# Side-chain replacements in a minibinder against a fungal DUF4267 protein

The target was a DUF4267 domain-containing protein from Dothideomycetes, possibly one domain of the full protein.

Target sequence: MSSLKILANYGVTAFLLSTGLLMLLSPTTMAALFGMPVEDDTFAAGFVQCMGGRNLTFGIIAGIFLQRRDLRAVATMASMLALDGVVDGLVTFKYGSDGKAETILV

Starting minibinder, 79 residues: NATEILIFVFELLEILLKNILEELEEREENGEEDFEEARELVRKAIPIMRITLRAVKTGGFYSENGEPYTLEDFIRILQ

Folding the sequences together gives this model.
């Protein structure tokens, strides 16, 4: 595997770590970026921070498996992250504010 | 914007999945280990992710021809 391919594999780790940290530090900003804005000092903002903790955890785990070259672990985790991506996409379609206002004409 | 973020993460995941699939196939061809379970998991995840990415880009679950996916189409992908 080329060095460029190895470096590219850590892109998922970098995304999870950066978004996870930002969700902990600014849950309102990150929720708005995801199209589901929440208000500060609410239970919803707390849930975004919990998501941040999970992103940090998964990012660290993915990085460890990539460093160890544990192909079975990386394959399993990456495939499960694809499932999470499907769930994120479905939730965004259901609850997201991105250009959805005009689809509900009353 | 949520759409741009989702597209970006799906592209990162696709790169990872494809790279791992290639490595698993190469090691199996060299006779090093049996990765059948891991290889099949990745092989099925890639098309599901591509369908989701297309849905995010177009706002709906549509084929490459612009026709809606059916339940039979999803079953065929998962075989």
């Amino acid at each position: 595997m080329s060095s460029l391919k190895i470096l590219a594999n850590y892109g998922v780790t970098a995304f999870l770590l950066s978004t996870g940290l930002l969700m902990l530090l600014s849950p309102t900003t990150m929720a708005a970026l995801f199209g589901m804005p929440v208000e500060d000092d609410t239970f919803a903002a707390g849930f975004v921070q919990c998501m941040g903790g999970r992103n940090l955890t998964f990012g660290i785990i993915a990085g460890i498996f990539l460093q160890r070259r544990d192909l079975r672990a990386v394959a399993t985790m990456a495939s499960m992250l694809a499932l999470d991506g499907v769930v994120d996409g479905l939730v965004t379609f259901k609850y997201g504010s991105d250009g959805k206002a005009e689809t509900i004409l009353v | 914007n949520a759409t741009e973020i989702l597209i970006f993460v799906f592209e990162l995941l696709e790169i990872l999945l494809k790279n791992i699939l290639e490595e698993l196939e190469e090691r199996e061809e060299n006779g090093e280990e049996d990765f059948e379970e891991a290889r099949e998991l990745v092989r099925k995840a890639i098309p599901i992710m591509r369908i989701t990415l297309r849905a995010v880009k177009t706002g709906g679950f549509y084929s490459e021809n612009g026709e809606p996916y059916t339940l039979e189409d999803f079953i065929r992908i998962l075989q």

The site was a largely hydrophobic, helical surface. Binder helix 1 lay against target V12, F15, F34 and A78, while helix 2 followed the target helix running from R72 to F93. Target K5, N9 and R72 supplied polar contacts.

All structures and binding outcomes here were computed, not measured. Each mutant was compared with the parent, the best design up to that point. Residues belong to the binder unless marked as the target's.

## 1. A2->G/E23->D

With A2->G/E23->D applied, predicted binding was maintained. In helix 1, G2 lost alanine's packing against target F34 but kept the backbone hydrogen bond to target L33, which needs no side chain. D23 still reached target M1 and L71. The parent stayed.

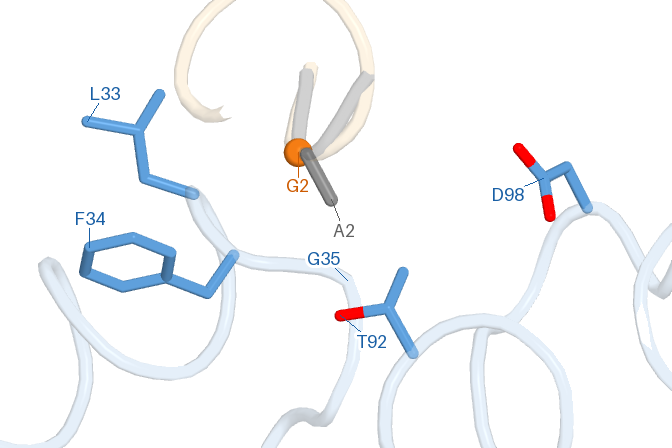
A2->G near target L33 and F34, with the old side chain gray, the new one orange and target residues blue. In every panel, a dashed line is a polar contact in that particular model; the discussion ignores those that don't recur across predictions.

## 2. Y69->F

As for Y69->F, the modelled binder ended up binding about as well as before. Neither ring made steady target contact from this loop, so the hydroxyl probably mattered little. The parent was retained.

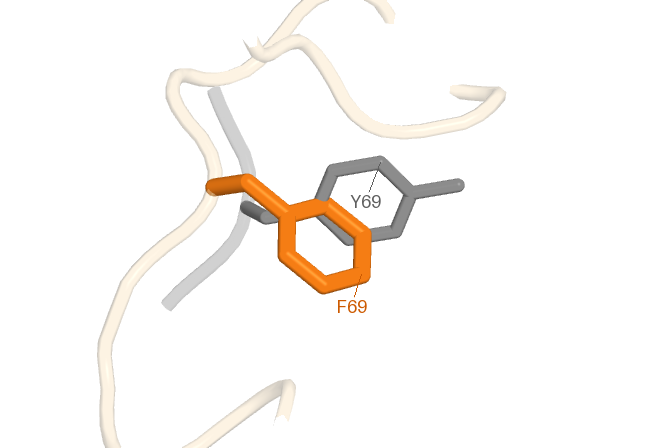
Y69->F, with the old binder overlaid on the new pose and no target residue close enough to draw.

## 3. A45->F

For A45->F, the computed verdict was a gain. Alanine in helix 2 had touched only target S79, whereas phenylalanine also reached target M80, A82 and L83. The ring presumably buried hydrophobic surface that a methyl group left uncovered. This mutant became the parent.

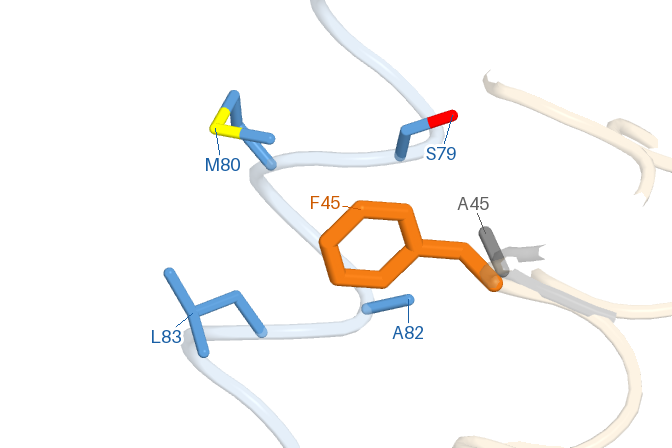
A45->F beside target S79, M80, A82 and L83.

## 4. L16->S/E23->A

Predicted binding with L16->S/E23->A went down sharply. In helix 1, L16 had rested against target N9, V12 and A78, and E23 against target M1 and L71. The mutant could not be placed reliably on the target and was dropped. Putting a small polar serine in a mostly hydrophobic patch is a plausible cause, although neither replacement was tested alone.

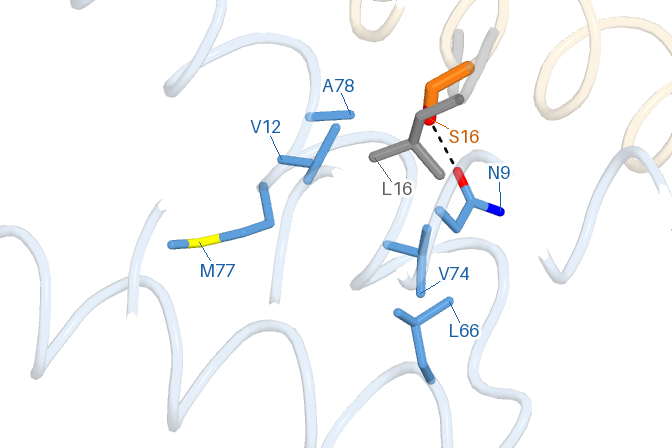
L16->S among target N9, V12, V74 and A78.

## 5. T3->P/F8->W

The T3->P/F8->W mutant's predicted affinity increased. Near the start of helix 1, T3 had only grazed target D98, while proline met target F34. W8, like F8, lay against target F15.

Nearby, I5 exchanged target L33 for target M30, L6 gained target F34 and D88, and A2 lost its hydrogen bond and packing. The helix end may have settled into a better fit, but the credit could not be divided. Both replacements were carried forward.

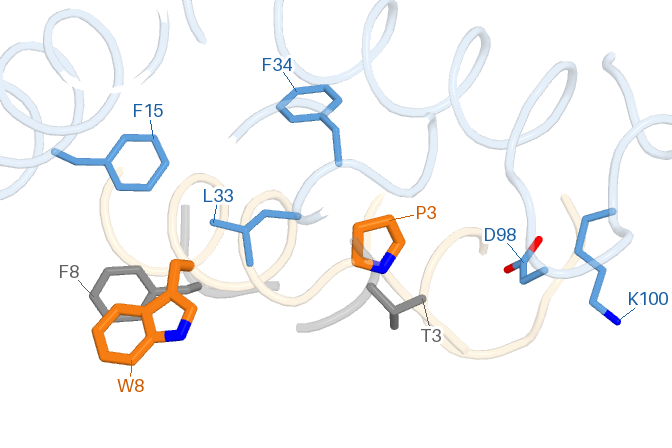
T3->P/F8->W with target F15, L33, F34 and D98.

## 6. Y69->F

With Y69->F applied to this newer parent, binding was predicted to hold steady. Tyrosine had only brushed target V106 and phenylalanine found no steady partner, so little changed at the interface. The replacement was not kept.

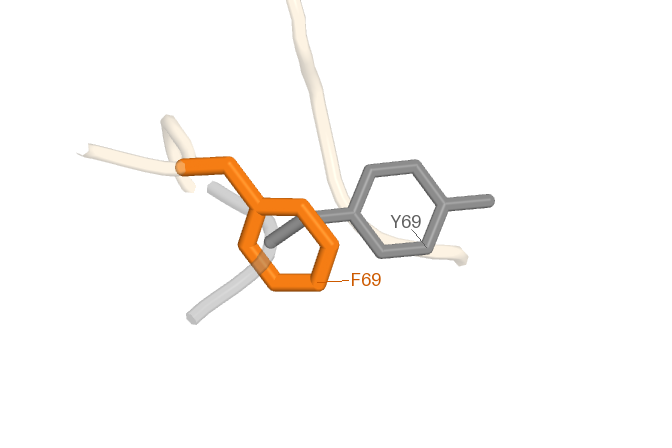
Y69->F, with the old binder superimposed on the new pose and no target residue in drawing range.

## 7. E33->D

As for E33->D, modelled binding ended up much the same. The shorter loop side chain lost its salt bridge to target R72, while A38 gained contact with that arginine. Either the bridge contributed little or the new packing offset it. The parent stayed.

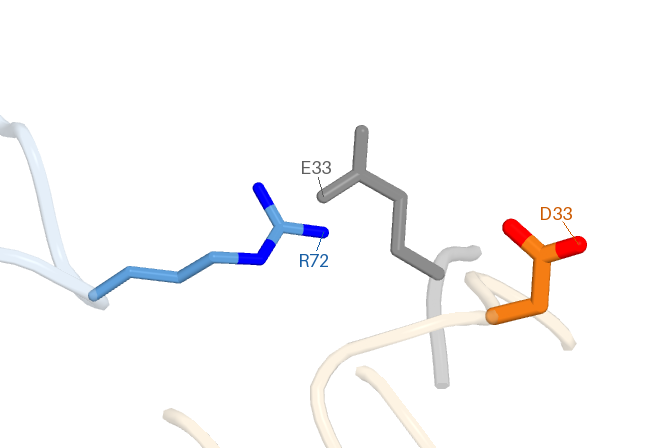
E33->D beside target R72.

## 8. W8->I

The computed verdict on W8->I was neutral. Isoleucine still met target F15, although I5 lost target M30. Hydrophobic contact at position 8 apparently did not require an aromatic ring. W8 remained in the parent.

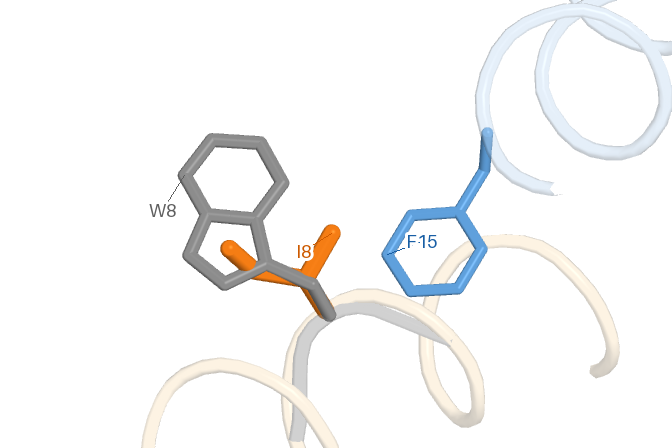
W8->I beside target F15.

## 9. M49->T

With M49->T, predicted binding went up. Both side chains only skimmed target A82 from helix 2. Elsewhere, A38 gained target R72 and L6 lost target D88. These contacts did not clearly explain the gain. T49 joined the parent.

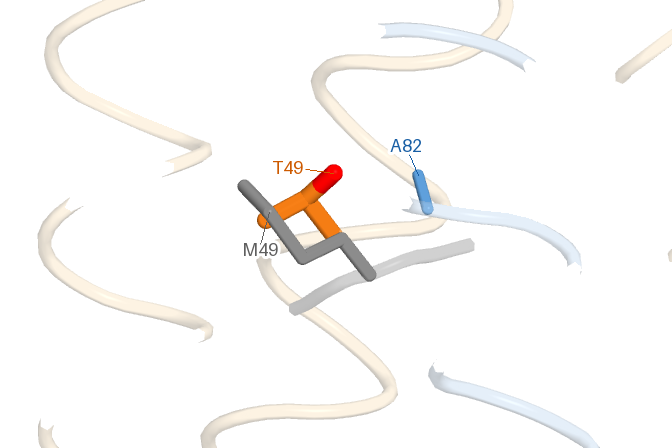
M49->T near target A82.

## 10. R27->M

The R27->M mutant's predicted affinity was maintained. Methionine leaned on target L71 from helix 1 as arginine had, suggesting that this contact used the side chain's length more than its charge. The parent kept R27.

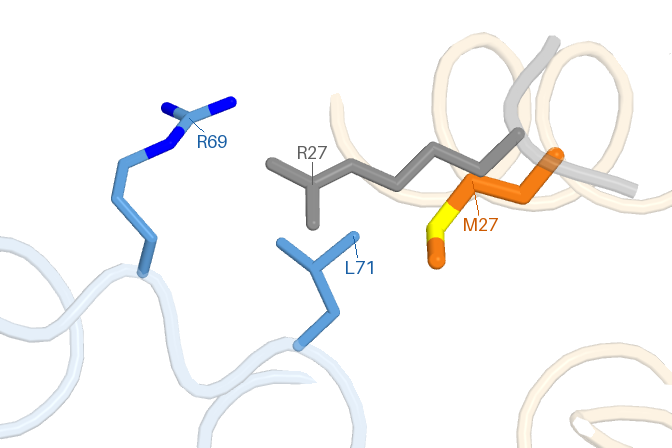
R27->M near target R69 and L71.

## 11. R27->D/Y62->L

With R27->D/Y62->L applied, predicted binding was reduced. The short aspartate scarcely reached target L71, and loop position 62 lost a faint contact with target E102. The salt bridge from E33 to target R72 also vanished, though that loss had been tolerated in mutant 7. Poorer packing at position 27 may have contributed, but was not isolated. Neither replacement was kept.

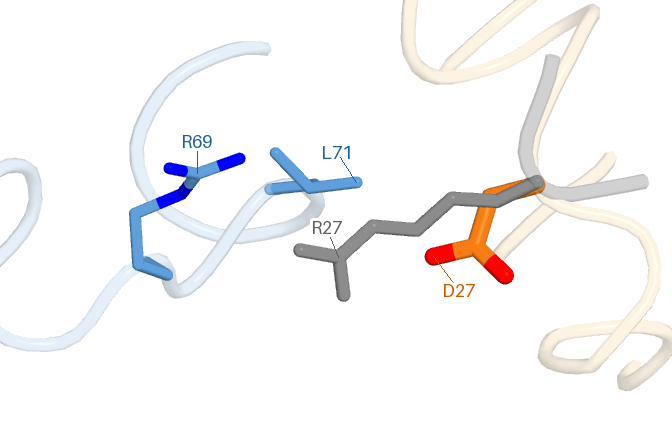
R27->D near target R69 and L71.

## 12. F45->L/L71->A

As for F45->L/L71->A, the binder ended up binding worse in the prediction. L45 kept target S79 and L83 but lost target M80, and L41 lost target T76. In helix 3, binder position 71 lost its backbone hydrogen bond to target V106, perhaps through a shift of the chain. Either reduction in side-chain size could have been responsible, and the parent stood.

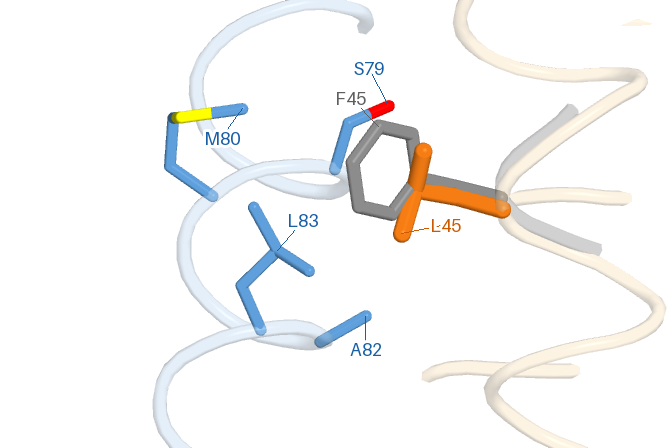
F45->L beside target S79, M80, A82 and L83.

## 13. T49->I/L71->K

For T49->I/L71->K, the computed verdict was a large loss. I49 made firmer contact with target A82 and L6 regained target D88, but binder K71 lacked the backbone bond to target V106. R27 also came close to the like-charged target R69. That repulsion, or a charge replacing a hydrophobic residue in helix 3, may have hurt, although I49 could not be excluded. The pair was discarded.

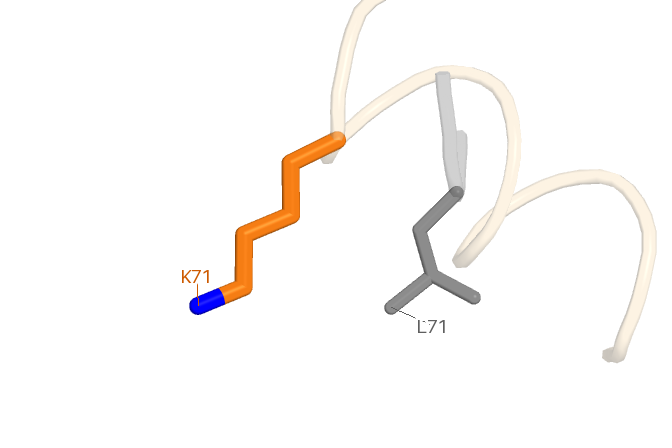
Binder L71->K, with the old binder overlaid on the new pose and no target residue near enough to show.

## 14. P3->A/V56->E

Predicted binding with P3->A/V56->E stayed put. P3 by now only grazed target L33 and F34, and alanine grazed just the former. In helix 2, E56 lay more fully against target F93 than valine had, presumably through its methylene groups. These changes may have been minor or may have cancelled. The parent stayed.

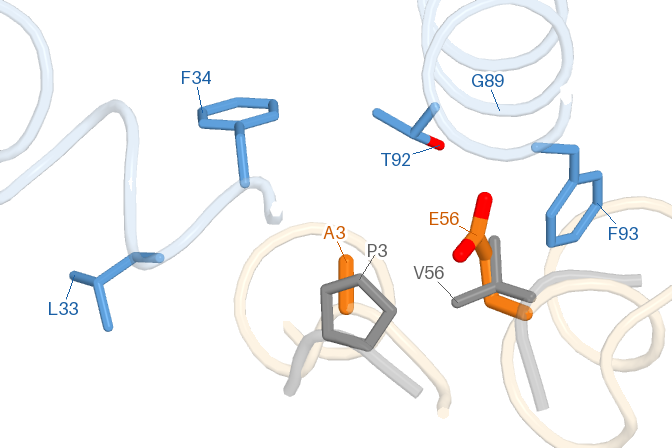
P3->A/V56->E with target L33, F34, T92 and F93.

## 15. T52->I

The T52->I mutant's predicted affinity decreased. Both residues met target V86 from helix 2, while F45 gained target A82 and I5 lost target T19. The bulkier isoleucine may have nudged the binder, but the contacts gave no clear cause. T52 was retained.

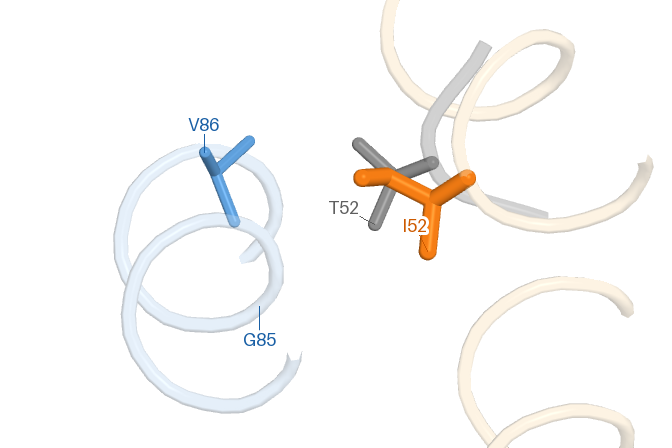
T52->I beside target G85 and V86.

## 16. A55->G

With A55->G applied, modelled binding was reduced. Removing the methyl group abolished contact with target F93, and L16 also lost target V74. Glycine's flexibility may additionally have destabilized helix 2. The parent kept A55.

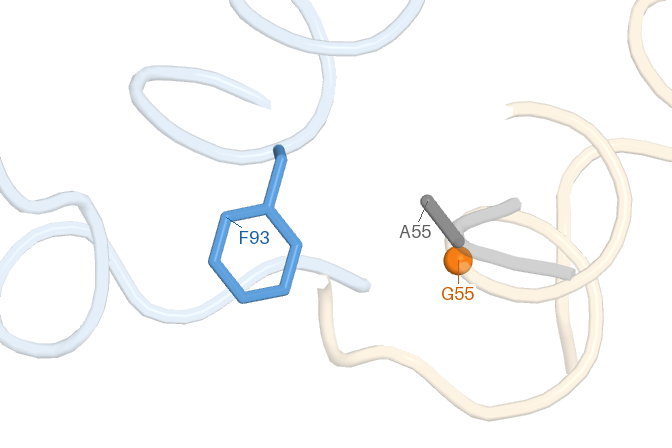
A55->G beside target F93.

## 17. D34->N/Y69->F

As for D34->N/Y69->F, the binder ended up with better predicted binding. Loop residue N34 preserved the backbone hydrogen bond to target R72. Y69 had only brushed target I104 and L105, whereas F69 settled against target L90. Binder L71 gained target L90 and V91, L13 gained target A82, and I5 lost target T19.

The added hydrophobic packing plausibly helped. However, Y69->F alone had been neutral on earlier parents and D34->N was never tried alone, so neither earned sole credit. Both were carried forward.

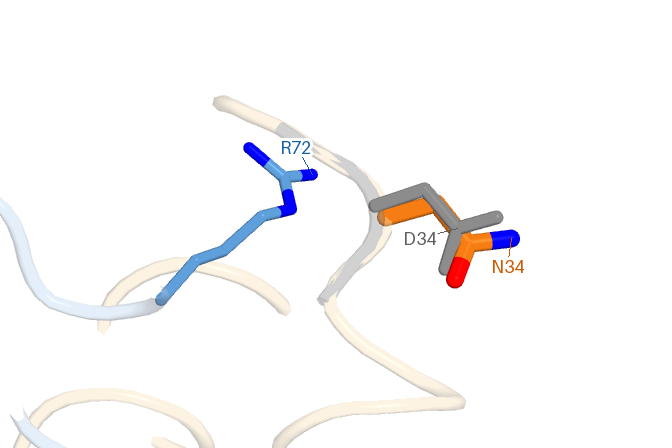
D34->N beside target R72.

## 18. F61->Y

The computed verdict on F61->Y was a large loss. Phenylalanine in this loop had contacted target V86, L90 and F93, but tyrosine kept only the last. Although F74 gained target V86, binder F69, L71 and E72 lost packing against target L90, V91 and K94, respectively. The hydroxyl was probably hard to accommodate in this nonpolar cluster. F61 stayed.

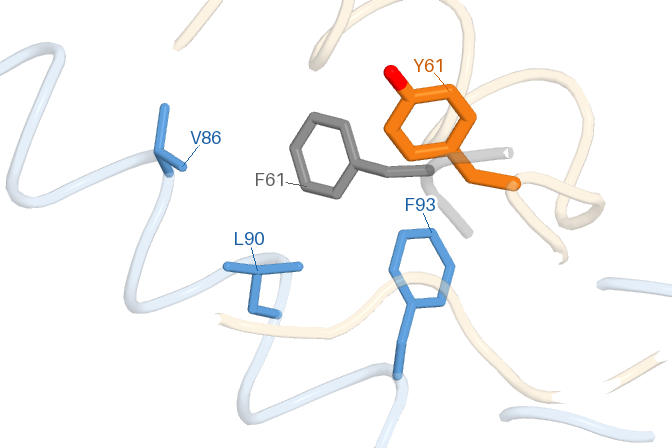
F61->Y among target V86, L90 and F93.

## 19. G60->T/E72->W

With G60->T/E72->W, predicted binding went down steeply. In helix 3, W72 lost the salt bridge and packing that glutamate had made with target K94. Loop position 60 lost its light touch on target F93.

A55, F61 and F69 also lost target F93, V86 and L90, respectively, though F61 gained target G89 and F74 gained target V86. The missing charge pair or a loop distorted by replacing glycine could each explain the result. The parent was retained.

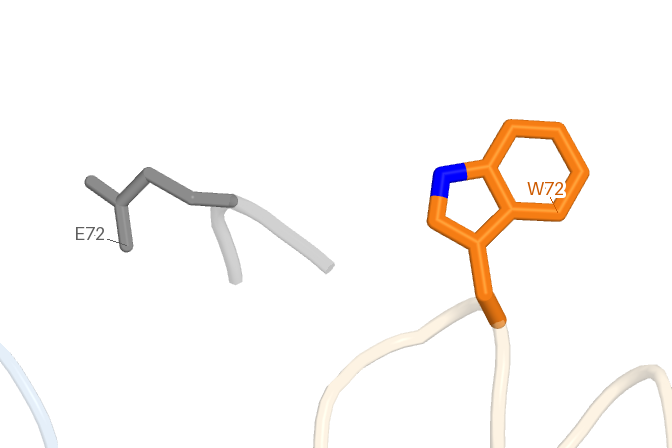
E72->W, with the old binder laid over the new pose and no target residue close enough to appear.

## The final design

The best design was mutant 17, carrying T3->P/F8->W/D34->N/A45->F/M49->T/Y69->F. It was predicted to bind far better than the start, with a confidently modelled interface.

Final sequence: NAPEILIWVFELLEILLKNILEELEEREENGEENFEEARELVRKFIPITRITLRAVKTGGFYSENGEPFTLEDFIRILQ

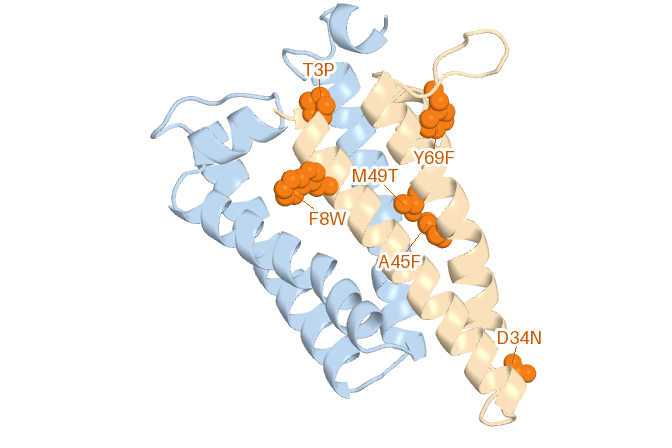
The final complex, with the target pale blue, the binder pale orange and side chains that differ from the start as orange spheres.

## What this target wants from a binder

The predictions favored a broad hydrophobic face. In helix 1, I5, L6, V9, L12, L13, L16 and I20 covered a surface including target V12, F15, F34, V74 and A78, and position 8 accepted either tryptophan or isoleucine. Helix 2 did best with phenylalanine at 45 against target M80 and L83, threonine at 49 and 52, and alanine at 55. F61, F69, L71 and F74 formed a nonpolar cluster around target L90.

Polar contacts complemented this face: N19 with target N9, E22 with target K5, the backbone of N34 with target R72, and E72 with target K94. The E33 salt bridge and the charge on R27 each appeared dispensable.

Single replacements argued most strongly against tyrosine at 61, and also against isoleucine at 52 and glycine at 55. With less certainty, because the evidence came from paired replacements, the predictions favored keeping leucine at binder positions 16 and 71, a long side chain at 27, glycine at 60 and glutamate at 72.